The target is ribosome hibernation promoting factor from Bacteroidota.

Target sequence: MNYTENYEGIKLDVQAVDIEISDAIQESIRKKIAKLKRHAKKIDSIDVYFKEEANQATNTKSVRMRVGVPGNDVFAQDEGDNWYQLLDNVEDKLVRQLQKK

Starting nanobody, numbered sequentially along the chain: QVQLQESGGGLVQAGGSLRLSCAASGTTSIIDIMGWYRQAPGKEREFVATIFRDGFAFYADSVKGRFTISRDNAKNTVYLQMNSLKPEDTAVYYCAVLLEDDETRNYWGQGTQVTVSS

Here is the predicted structure of the unmutated complex.
């Protein structure tokens, strides 16, 4: 499942090859964007990449994100077993990077 | 104290190619993310490409299909192959890294000039 959307002036590009991302996960992404916006003057674009490894007992899921801001993009990733927790963890890493700018 | 050394910049005609390199030293930490940014005169520094330890890469839309990022984890070195260069690619290109044990701070190189003449 892949999609691109304009969310509140931000180009959101989501890639989830051979994975279906629920409506609830998609809404969680939008809430994360709203929080990220509070920590940057302007966000131009966001890329989200979801990956799931077949035939693995644990840590089958990973999330990678880029937040495009003028001057210095920020990037984070995490691996685990729960999409919601991974999105939370990645957001925390990105917020900390944005606050250091 | 991570040290980053860029090389491979120069003057090239439009349509030409350059290969940039950046070697990281001065750390025993794992380098999680390596990447390239560029800054043209009078503009903000912008993202070009980034690559994770496993080889997964993000690219700016303006360079997709023309630029390829790669890394050699044994040498802590990142590369940028730039093909089909255009005058608008003219900029100082900066290497940046993010350490696995300090995910809040990028380390930056000094930059290498790339000039593309029409």
């Amino acid at each position: 499942m892949n999609y691109t959307e304009n969310y509140e002036g931000i180009k959101l590009d989501v890639q989830a090859v051979d994975i279906e991302i629920s409506d609830a996960i998609q809404e969680s992404i939008r809430k994360k964007i709203a929080k990220l916006k509070r920590h940057a003057k302007k966000i131009d674009s966001i890329d989200v990449y979801f990956k799931e490894e077949a035939n693995q007992a644990t840590n089958t899921k990973s999330v990678r994100m880029r937040v495009g801001v003028p001057g210095n993009d920020v990037f984070a990733q995490d691996e685990g077993d729960n999409w919601y927790q991974l999105l939370d963890n990645v957001e925390d890493k990105l917020v900390r990077q944005l606050q250091k700018k | 104290q991570v040290q980053l050394q860029e090389s491979g910049g120069g003057l090239v005609q439009a349509g030409g190619s350059l290969r940039l390199s950046c070697a990281a030293s001065g750390t025993t930490s794992i380098i999680d993310i390596m990447g390239w940014y560029r800054q043209a005169p009078g503009k903000e520094r912008e993202f070009v490409a980034t690559i994770f330890r496993d080889g997964f890469a993000f690219y700016a839309d303006s360079v997709k299909g023309r630029f390829t990022i790669s890394r050699d984890n044994a040498k802590n070195t990142v590369y940028l192959q730039m093909n089909s260069l255009k005058p608008e690619d003219t900029a100082v290109y900066y290497c940046a890294v993010l350490l696995e044990d300090d995910e809040t701070r990028n380390y930056w190189g000094q930059g290498t000039q790339v000039t593309v003449s029409s």

All structures and binding outcomes here are computed predictions, not measurements.

## Candidate 1: positions 50 and 58

We begin with two changes in the nanobody's CDR2, p.Thr50Met and p.Phe58His, and the modelled interface deteriorates sharply. In the starting design, Thr50 touches the target's Phe75, while Phe58 lies across its Asp47, Arg64, Met65, Arg66 and Phe75. The variant has no reliable placement. Methionine adds bulk and histidine is more polar than phenylalanine, but we cannot separate their effects.

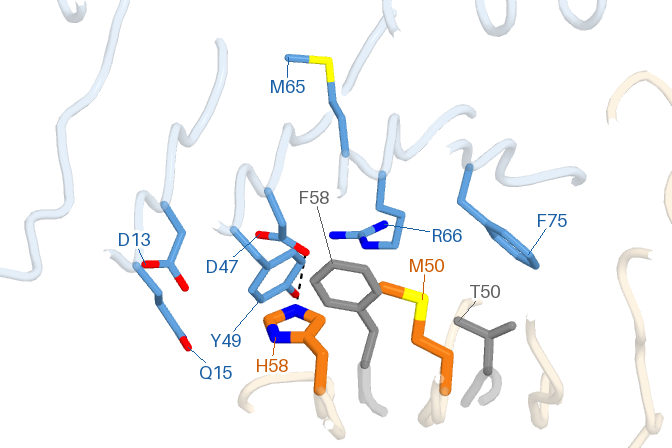
The changes p.Thr50Met and p.Phe58His near target Asp47, Arg66 and Phe75, with old side chains gray, new ones orange and target residues blue. In every panel, a dashed line is a polar contact in that particular model; the text follows the consensus of the predictions, so the two can differ.

## Candidate 2: position 50

With p.Thr50Ser alone, the modelled interface holds steady. Serine still touches the target's Phe75, so threonine's methyl group seems dispensable. Elsewhere, the binder's Glu103 loses its salt bridge to target Lys93, at no evident cost. The starting design remains the running best.

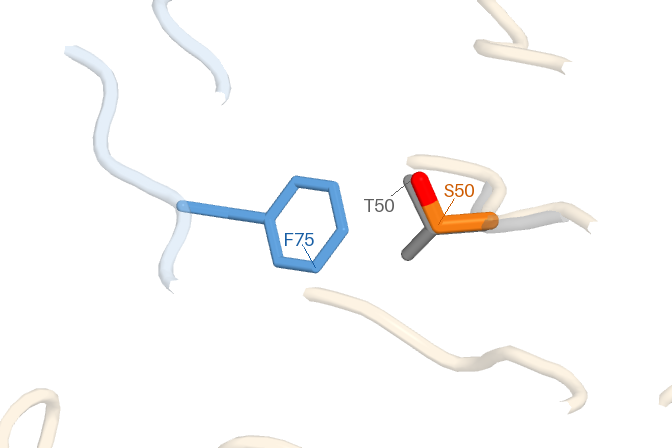
The change p.Thr50Ser beside target Phe75.

## Candidate 3: position 52

Also in CDR2, p.Phe52Ser makes the modelled interface deteriorate. Phe52 rests against the target's Arg64 and Gln77, and with serine the binder's position becomes uncertain. An aromatic ring offers arginine a broad, flat face, which a small hydroxyl side chain probably cannot replace.

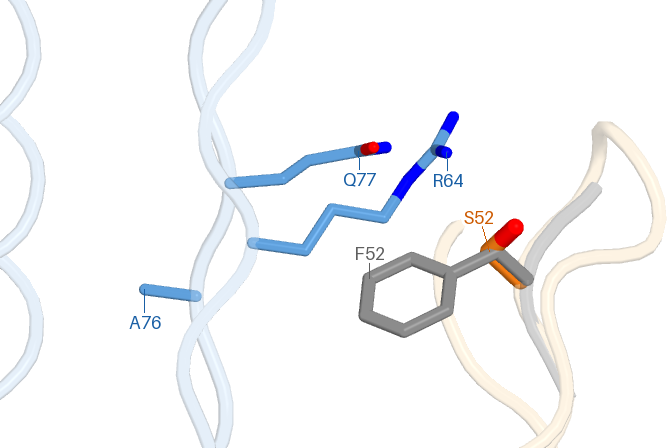
The change p.Phe52Ser, laid onto the earlier pose, near target Arg64 and Gln77.

## Candidate 4: position 104

In CDR3, p.Thr104Tyr leaves the modelled interface about level. Threonine touches the target's Arg96 and Lys100; tyrosine touches Lys93 and Arg96 and hydrogen-bonds to the latter. This looks like an even trade of contacts, and the change is not kept.

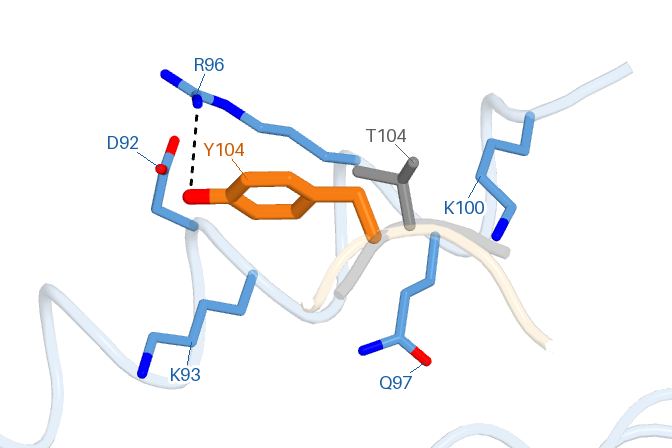
The change p.Thr104Tyr near target Lys93, Arg96 and Lys100.

## Candidate 5: positions 103 and 104

When CDR3 takes p.Glu103Arg and p.Thr104Asn together, the modelled interface improves. Glu103 had a salt bridge to target Lys93 and a backbone hydrogen bond to Gln97, whereas arginine only grazes Phe75 and Gln97. Asn104 keeps the contact with target Lys100 but not Arg96.

Those thinner contacts do not explain the gain, though the framework also readjusts. The binder's Lys64 forms a salt bridge with target Asp13, and its Tyr37 hydrogen bond moves from the backbone of target Asp73 to the side chain. Against that, binder Asp61 nears the like-charged Asp13, and binder Phe47 leaves Asp73 and Phe75. Neither change can take the credit alone, and both go into the new running best.

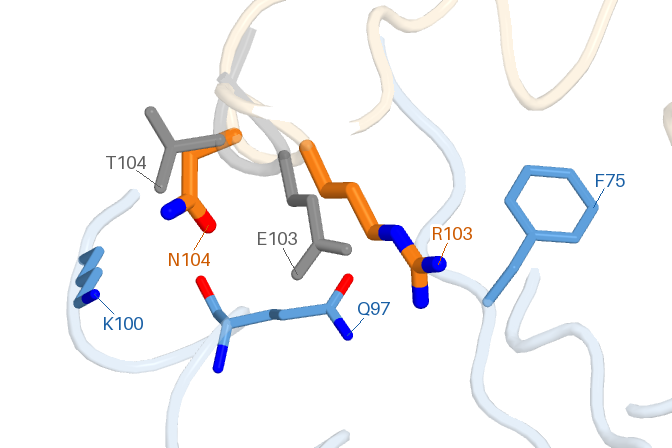
The changes p.Glu103Arg and p.Thr104Asn, with the old binder laid onto the new pose, near target Phe75, Gln97 and Lys100.

## Candidate 6: position 50

Back in CDR2, p.Thr50Trp causes the modelled interface to deteriorate severely, and no dependable pose emerges. Threonine fits against the target's Phe75, as serine did. The likely reading is that this space suits a small side chain and cannot hold an indole ring.

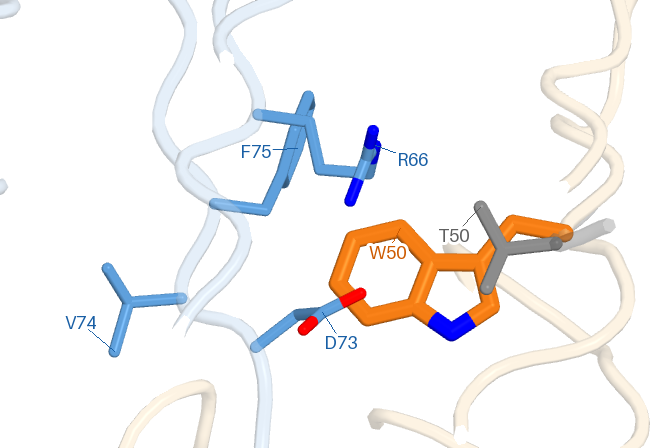
The change p.Thr50Trp near target Arg66, Asp73 and Phe75.

## Candidate 7: position 106

The modelled interface improves with p.Asn106Tyr in CDR3. Asparagine touches and hydrogen-bonds to Asn72, in a target loop. Tyrosine covers both Asn72 and Asp73 and hydrogen-bonds to the Asp73 backbone, so its advantage plausibly lies in combining a broad ring with a polar tip.

Elsewhere, binder Phe56 gains contact with target Gln15, while binder Phe52, Phe58 and Asn104 let go of target Gln77, Met65 and Lys100, respectively. Tyr106 joins the running best.

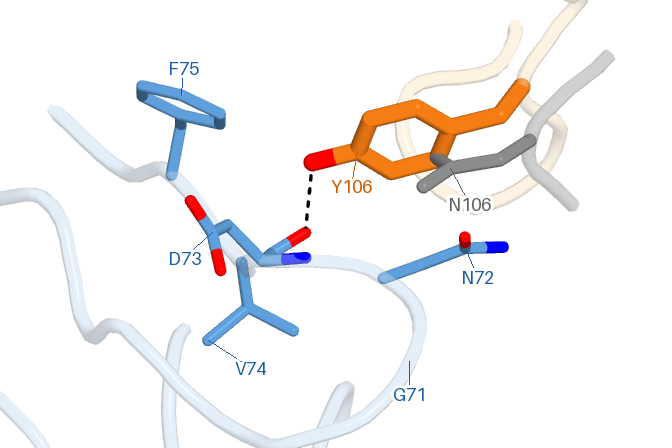
The change p.Asn106Tyr beside target Asn72 and Asp73.

## Candidate 8: position 59

After p.Tyr59Phe in CDR2, the modelled interface is essentially unchanged. Neither residue makes a lasting contact with the target, which fits a hydroxyl that contributes little here. We keep the tyrosine.

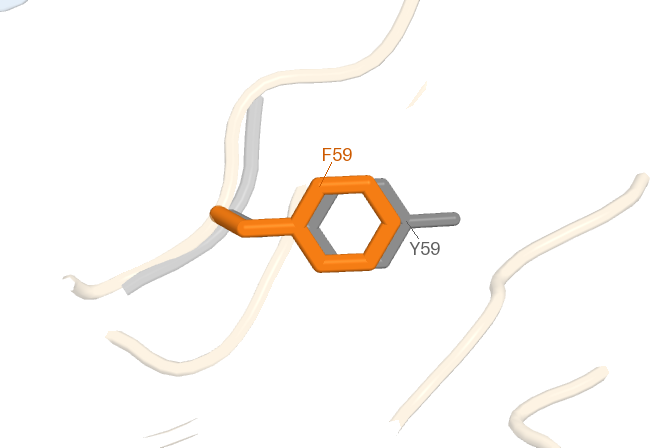
The change p.Tyr59Phe, with no target residue close enough to be drawn.

## Candidate 9: positions 54 and 106

Pairing p.Asp54Glu in CDR2 with p.Tyr106Asp in CDR3, we see the modelled interface deteriorate greatly, with no trustworthy pose. Asp54 forms a salt bridge with target Arg64, and glutamate carries that charge on a longer arm. Aspartate at 106 removes the ring and could bring a negative charge beside target Asp73. Either change might be responsible.

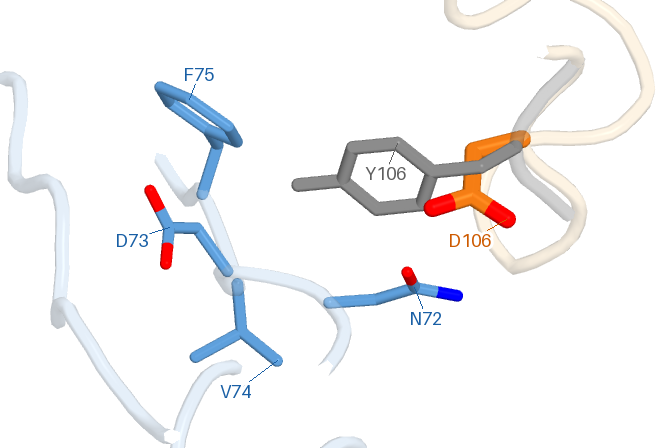
The change p.Tyr106Asp, laid onto the earlier pose, near target Asn72 and Asp73.

## Candidate 10: positions 103 and 106

Next come p.Arg103Leu and p.Tyr106Gln, and the modelled interface deteriorates markedly. Arginine brushes target Phe75, Ala76, Gln77 and Gln97; leucine brushes only Gln97. Glutamine still touches target Asn72 but loses tyrosine's hold on Asp73.

Binder Phe56 also leaves target Gln15. A new hydrogen bond from binder Trp108 to target Asn72 and renewed contact between binder Phe52 and target Gln77 evidently do not compensate. Losing the tyrosine may matter, but this pair does not isolate it.

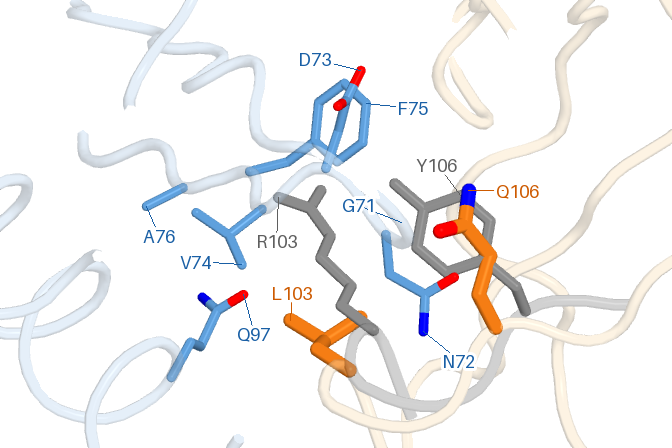
The changes p.Arg103Leu and p.Tyr106Gln near target Asn72, Asp73, Phe75 and Gln97.

## Candidate 11: position 52

With p.Phe52Ile, the modelled interface deteriorates steeply. The ring's contact with target Arg64 gives way to a complex that cannot be placed with confidence. Isoleucine is hydrophobic but branched, so, taken with serine, it suggests that a flat aromatic shape is what counts.

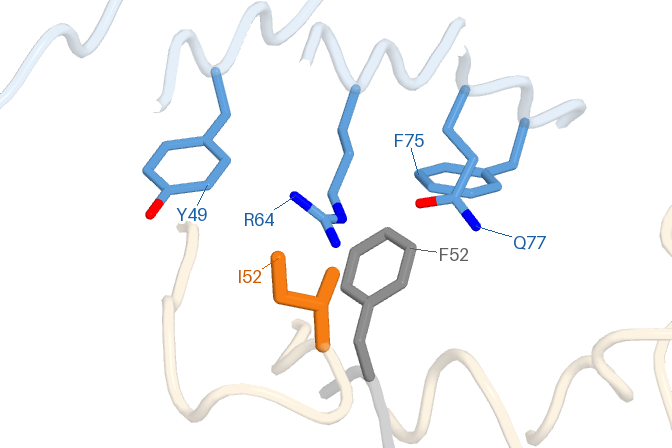
The change p.Phe52Ile near target Tyr49, Arg64 and Phe75.

## Candidate 12: positions 56 and 98

Combining p.Phe56Leu in CDR2 with p.Leu98Asp in CDR3 makes the modelled interface deteriorate heavily, leaving the pose unresolved. In the running best, Phe56 lies against target Gln15 and Tyr49, and Leu98 against target Phe75. Burying a carboxylate beside that nonpolar ring would be costly, although the leucine at 56 may also contribute.

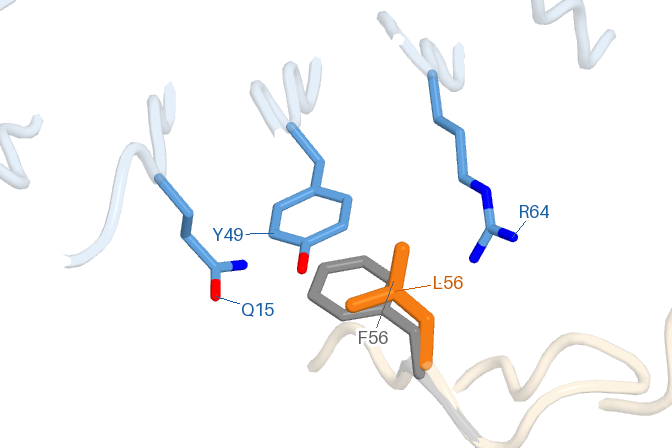
The change p.Phe56Leu, laid onto the earlier pose, near target Gln15, Tyr49 and Arg64.

## Candidate 13: position 58

On its own, p.Phe58Leu brings a large deterioration in the modelled interface. Phenylalanine spans the target's Asp47, Tyr49, Arg64 and Arg66, on neighbouring strands, while leucine reaches only Asp47. Elsewhere we see the same shifts at binder Phe52, Phe56 and Trp108 as in candidate 10. Leucine apparently lacks the breadth to cover this stretch of sheet.

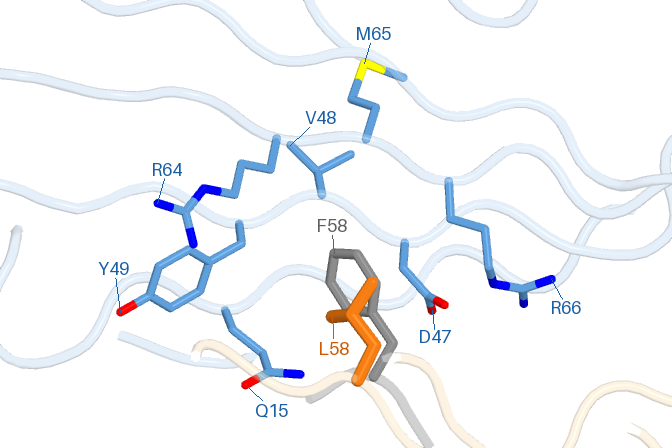
The change p.Phe58Leu near target Asp47, Tyr49, Arg64 and Arg66.

## Candidate 14: positions 103 and 106

Under p.Arg103Asp and p.Tyr106Gln, the modelled interface deteriorates substantially. Aspartate swaps arginine's light contacts for a salt bridge and a backbone hydrogen bond to target Lys100. Glutamine hydrogen-bonds to target Asn72 but gives up Asp73.

The pose shifts: the framework gains contacts at target Gly71 and Asp73, while binder Leu98 leaves target Phe75 and binder Phe56 leaves target Gln15. Whichever change drives this, a new salt bridge does not guarantee a better interface.

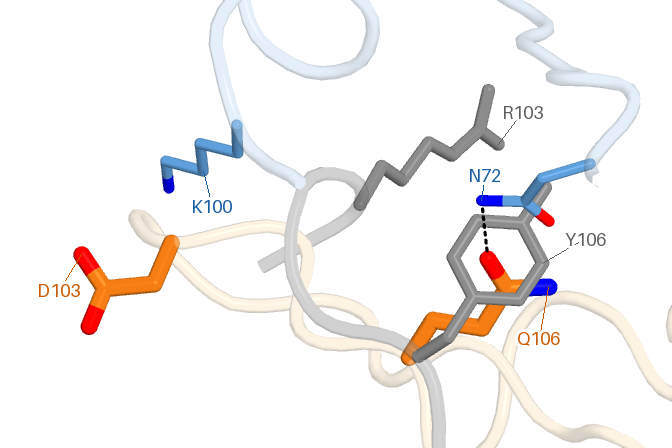
The changes p.Arg103Asp and p.Tyr106Gln, with the old binder laid onto the new pose, near target Asn72 and Lys100.

## Candidate 15: positions 58 and 106

Here we have p.Phe58Tyr with p.Tyr106Glu, and the modelled interface deteriorates badly, without a convincing pose. The first adds a hydroxyl to the ring lying by target Asp47 and Tyr49. The second replaces the ring on target Asn72 and Asp73 with an acid that Asp73 could repel. We therefore cannot judge Tyr58 by itself.

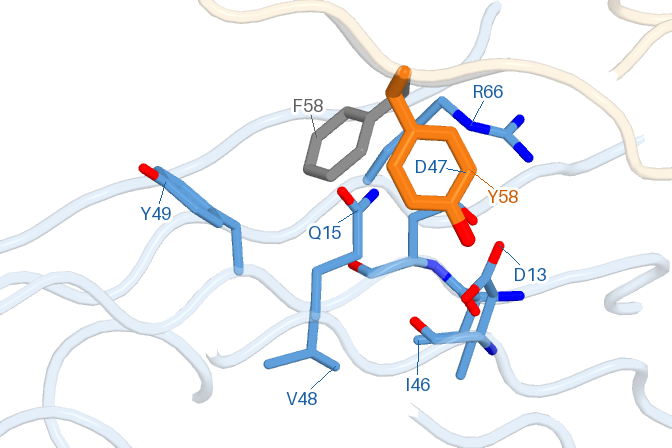
The change p.Phe58Tyr, laid onto the earlier pose, near target Asp47, Tyr49 and Arg66.

## Candidate 16: position 58

The change p.Phe58Arg sees the modelled interface deteriorate drastically, and the binder finds no settled position. Arginine could in principle pair with target Asp47, but the phenylalanine it replaces also touches target Arg64 and Arg66. Repulsion may thus add to the loss of the ring, which was already costly with leucine.

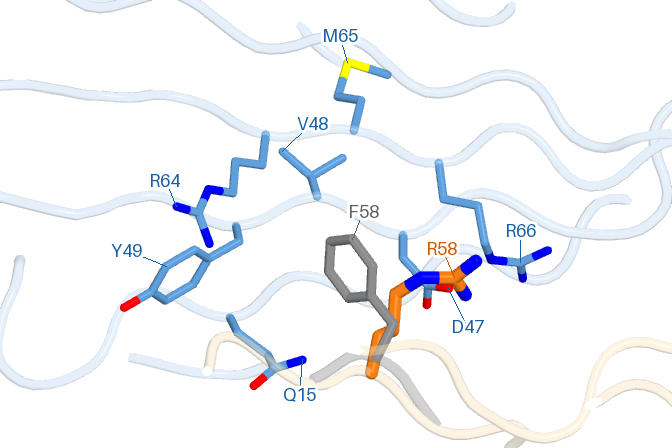
The change p.Phe58Arg, laid onto the earlier pose, near target Asp47, Arg64 and Arg66.

## Candidate 17: position 52

For p.Phe52Ala, the modelled interface deteriorates sharply, again with no reliable pose. A methyl group offers little in place of the ring against target Arg64. Serine, isoleucine and alanine differ in size and polarity, so their shared lack of an aromatic face is the simplest explanation.

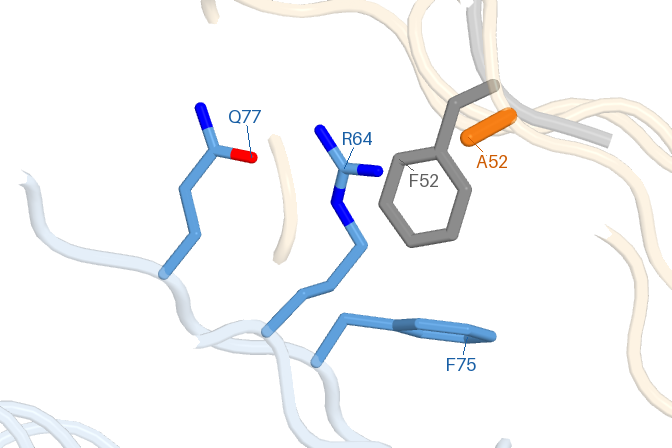
The change p.Phe52Ala near target Arg64, Phe75 and Gln77.

## Candidate 18: position 103

Introducing p.Arg103Pro makes the modelled interface deteriorate severely, and the binder's placement becomes unclear. Arginine only skims target Phe75, Ala76, Gln77 and Gln97, so lost contacts hardly explain this. Proline restricts the backbone and removes an amide hydrogen, which may disturb the shape of CDR3.

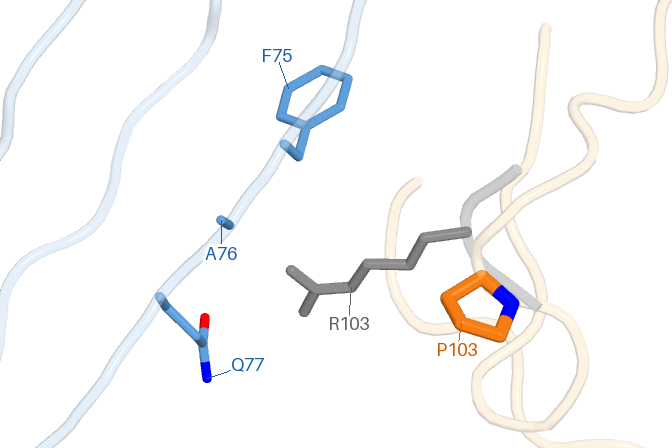
The change p.Arg103Pro, laid onto the earlier pose, near target Phe75, Ala76 and Gln77.

## Candidate 19: position 56

With p.Phe56Gly in CDR2, the modelled interface improves. Phenylalanine lies against target Gln15 and Tyr49, which glycine scarcely reaches. However, binder Phe52 now meets target Tyr49 and Phe75, and binder Asp32 in CDR1 gains a salt bridge to target Arg64, although binder Phe58 leaves Arg64 and Arg66.

Removing the side chain may give the loop room and flexibility to reseat, something the leucine in candidate 12 would offer less of. Gly56 enters the running best.

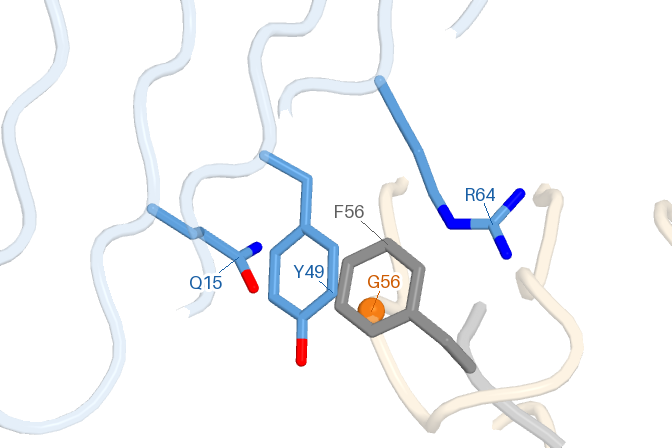
The change p.Phe56Gly near target Gln15, Tyr49 and Arg64.

## What this target wants

The best design overall is candidate 19, carrying p.Phe56Gly, p.Glu103Arg, p.Thr104Asn and p.Asn106Tyr. Its modelled interface is confidently placed and greatly improved over the start.

Its sequence is: QVQLQESGGGLVQAGGSLRLSCAASGTTSIIDIMGWYRQAPGKEREFVATIFRDGGAFYADSVKGRFTISRDNAKNTVYLQMNSLKPEDTAVYYCAVLLEDDRNRYYWGQGTQVTVSS

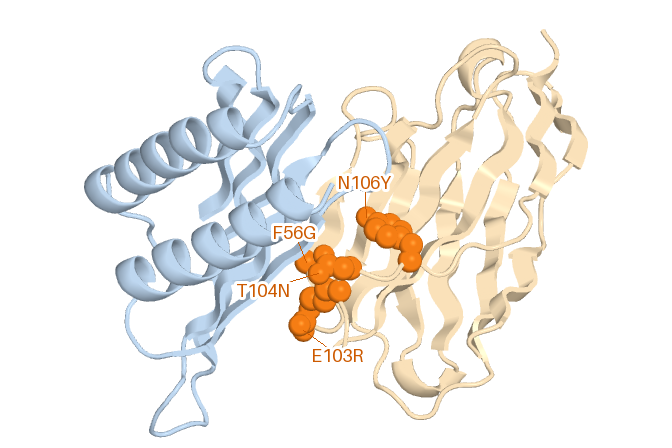
The whole final complex, with the target pale blue, the binder pale orange and side chains that differ from the start as orange spheres.

The predictions favor a binder that lays aromatic rings on the target's sheet. Phe52 covers target Tyr49, Arg64 and Phe75, while Phe58 covers target Asp13, Gln15, Asp47, Val48 and Tyr49. Between them they favor glycine at 56, and at 50 a small threonine or serine. Binder Ile33 and Leu98 complete the nonpolar contact with target Phe75.

At the target's Asn72–Asp73 loop, they favor tyrosine at 106, alongside hydrogen bonds from framework Tyr37 and Arg45. Arg103 and Asn104, which end up against target Gln77 and Gln97 respectively, are supported only as a pair. The model also pairs binder Asp32 and Asp54 with target Arg64, binder Asp61 with target Lys11, and binder Lys64 with target Asp13, though none of these salt bridges is tested alone.

The predictions argue against removing the rings at 52 or 58, a bulky residue at 50, and proline at 103. Replacing Tyr106 with an acid or glutamine, or Leu98 with aspartate, also looks unfavorable, but that evidence comes only from paired changes.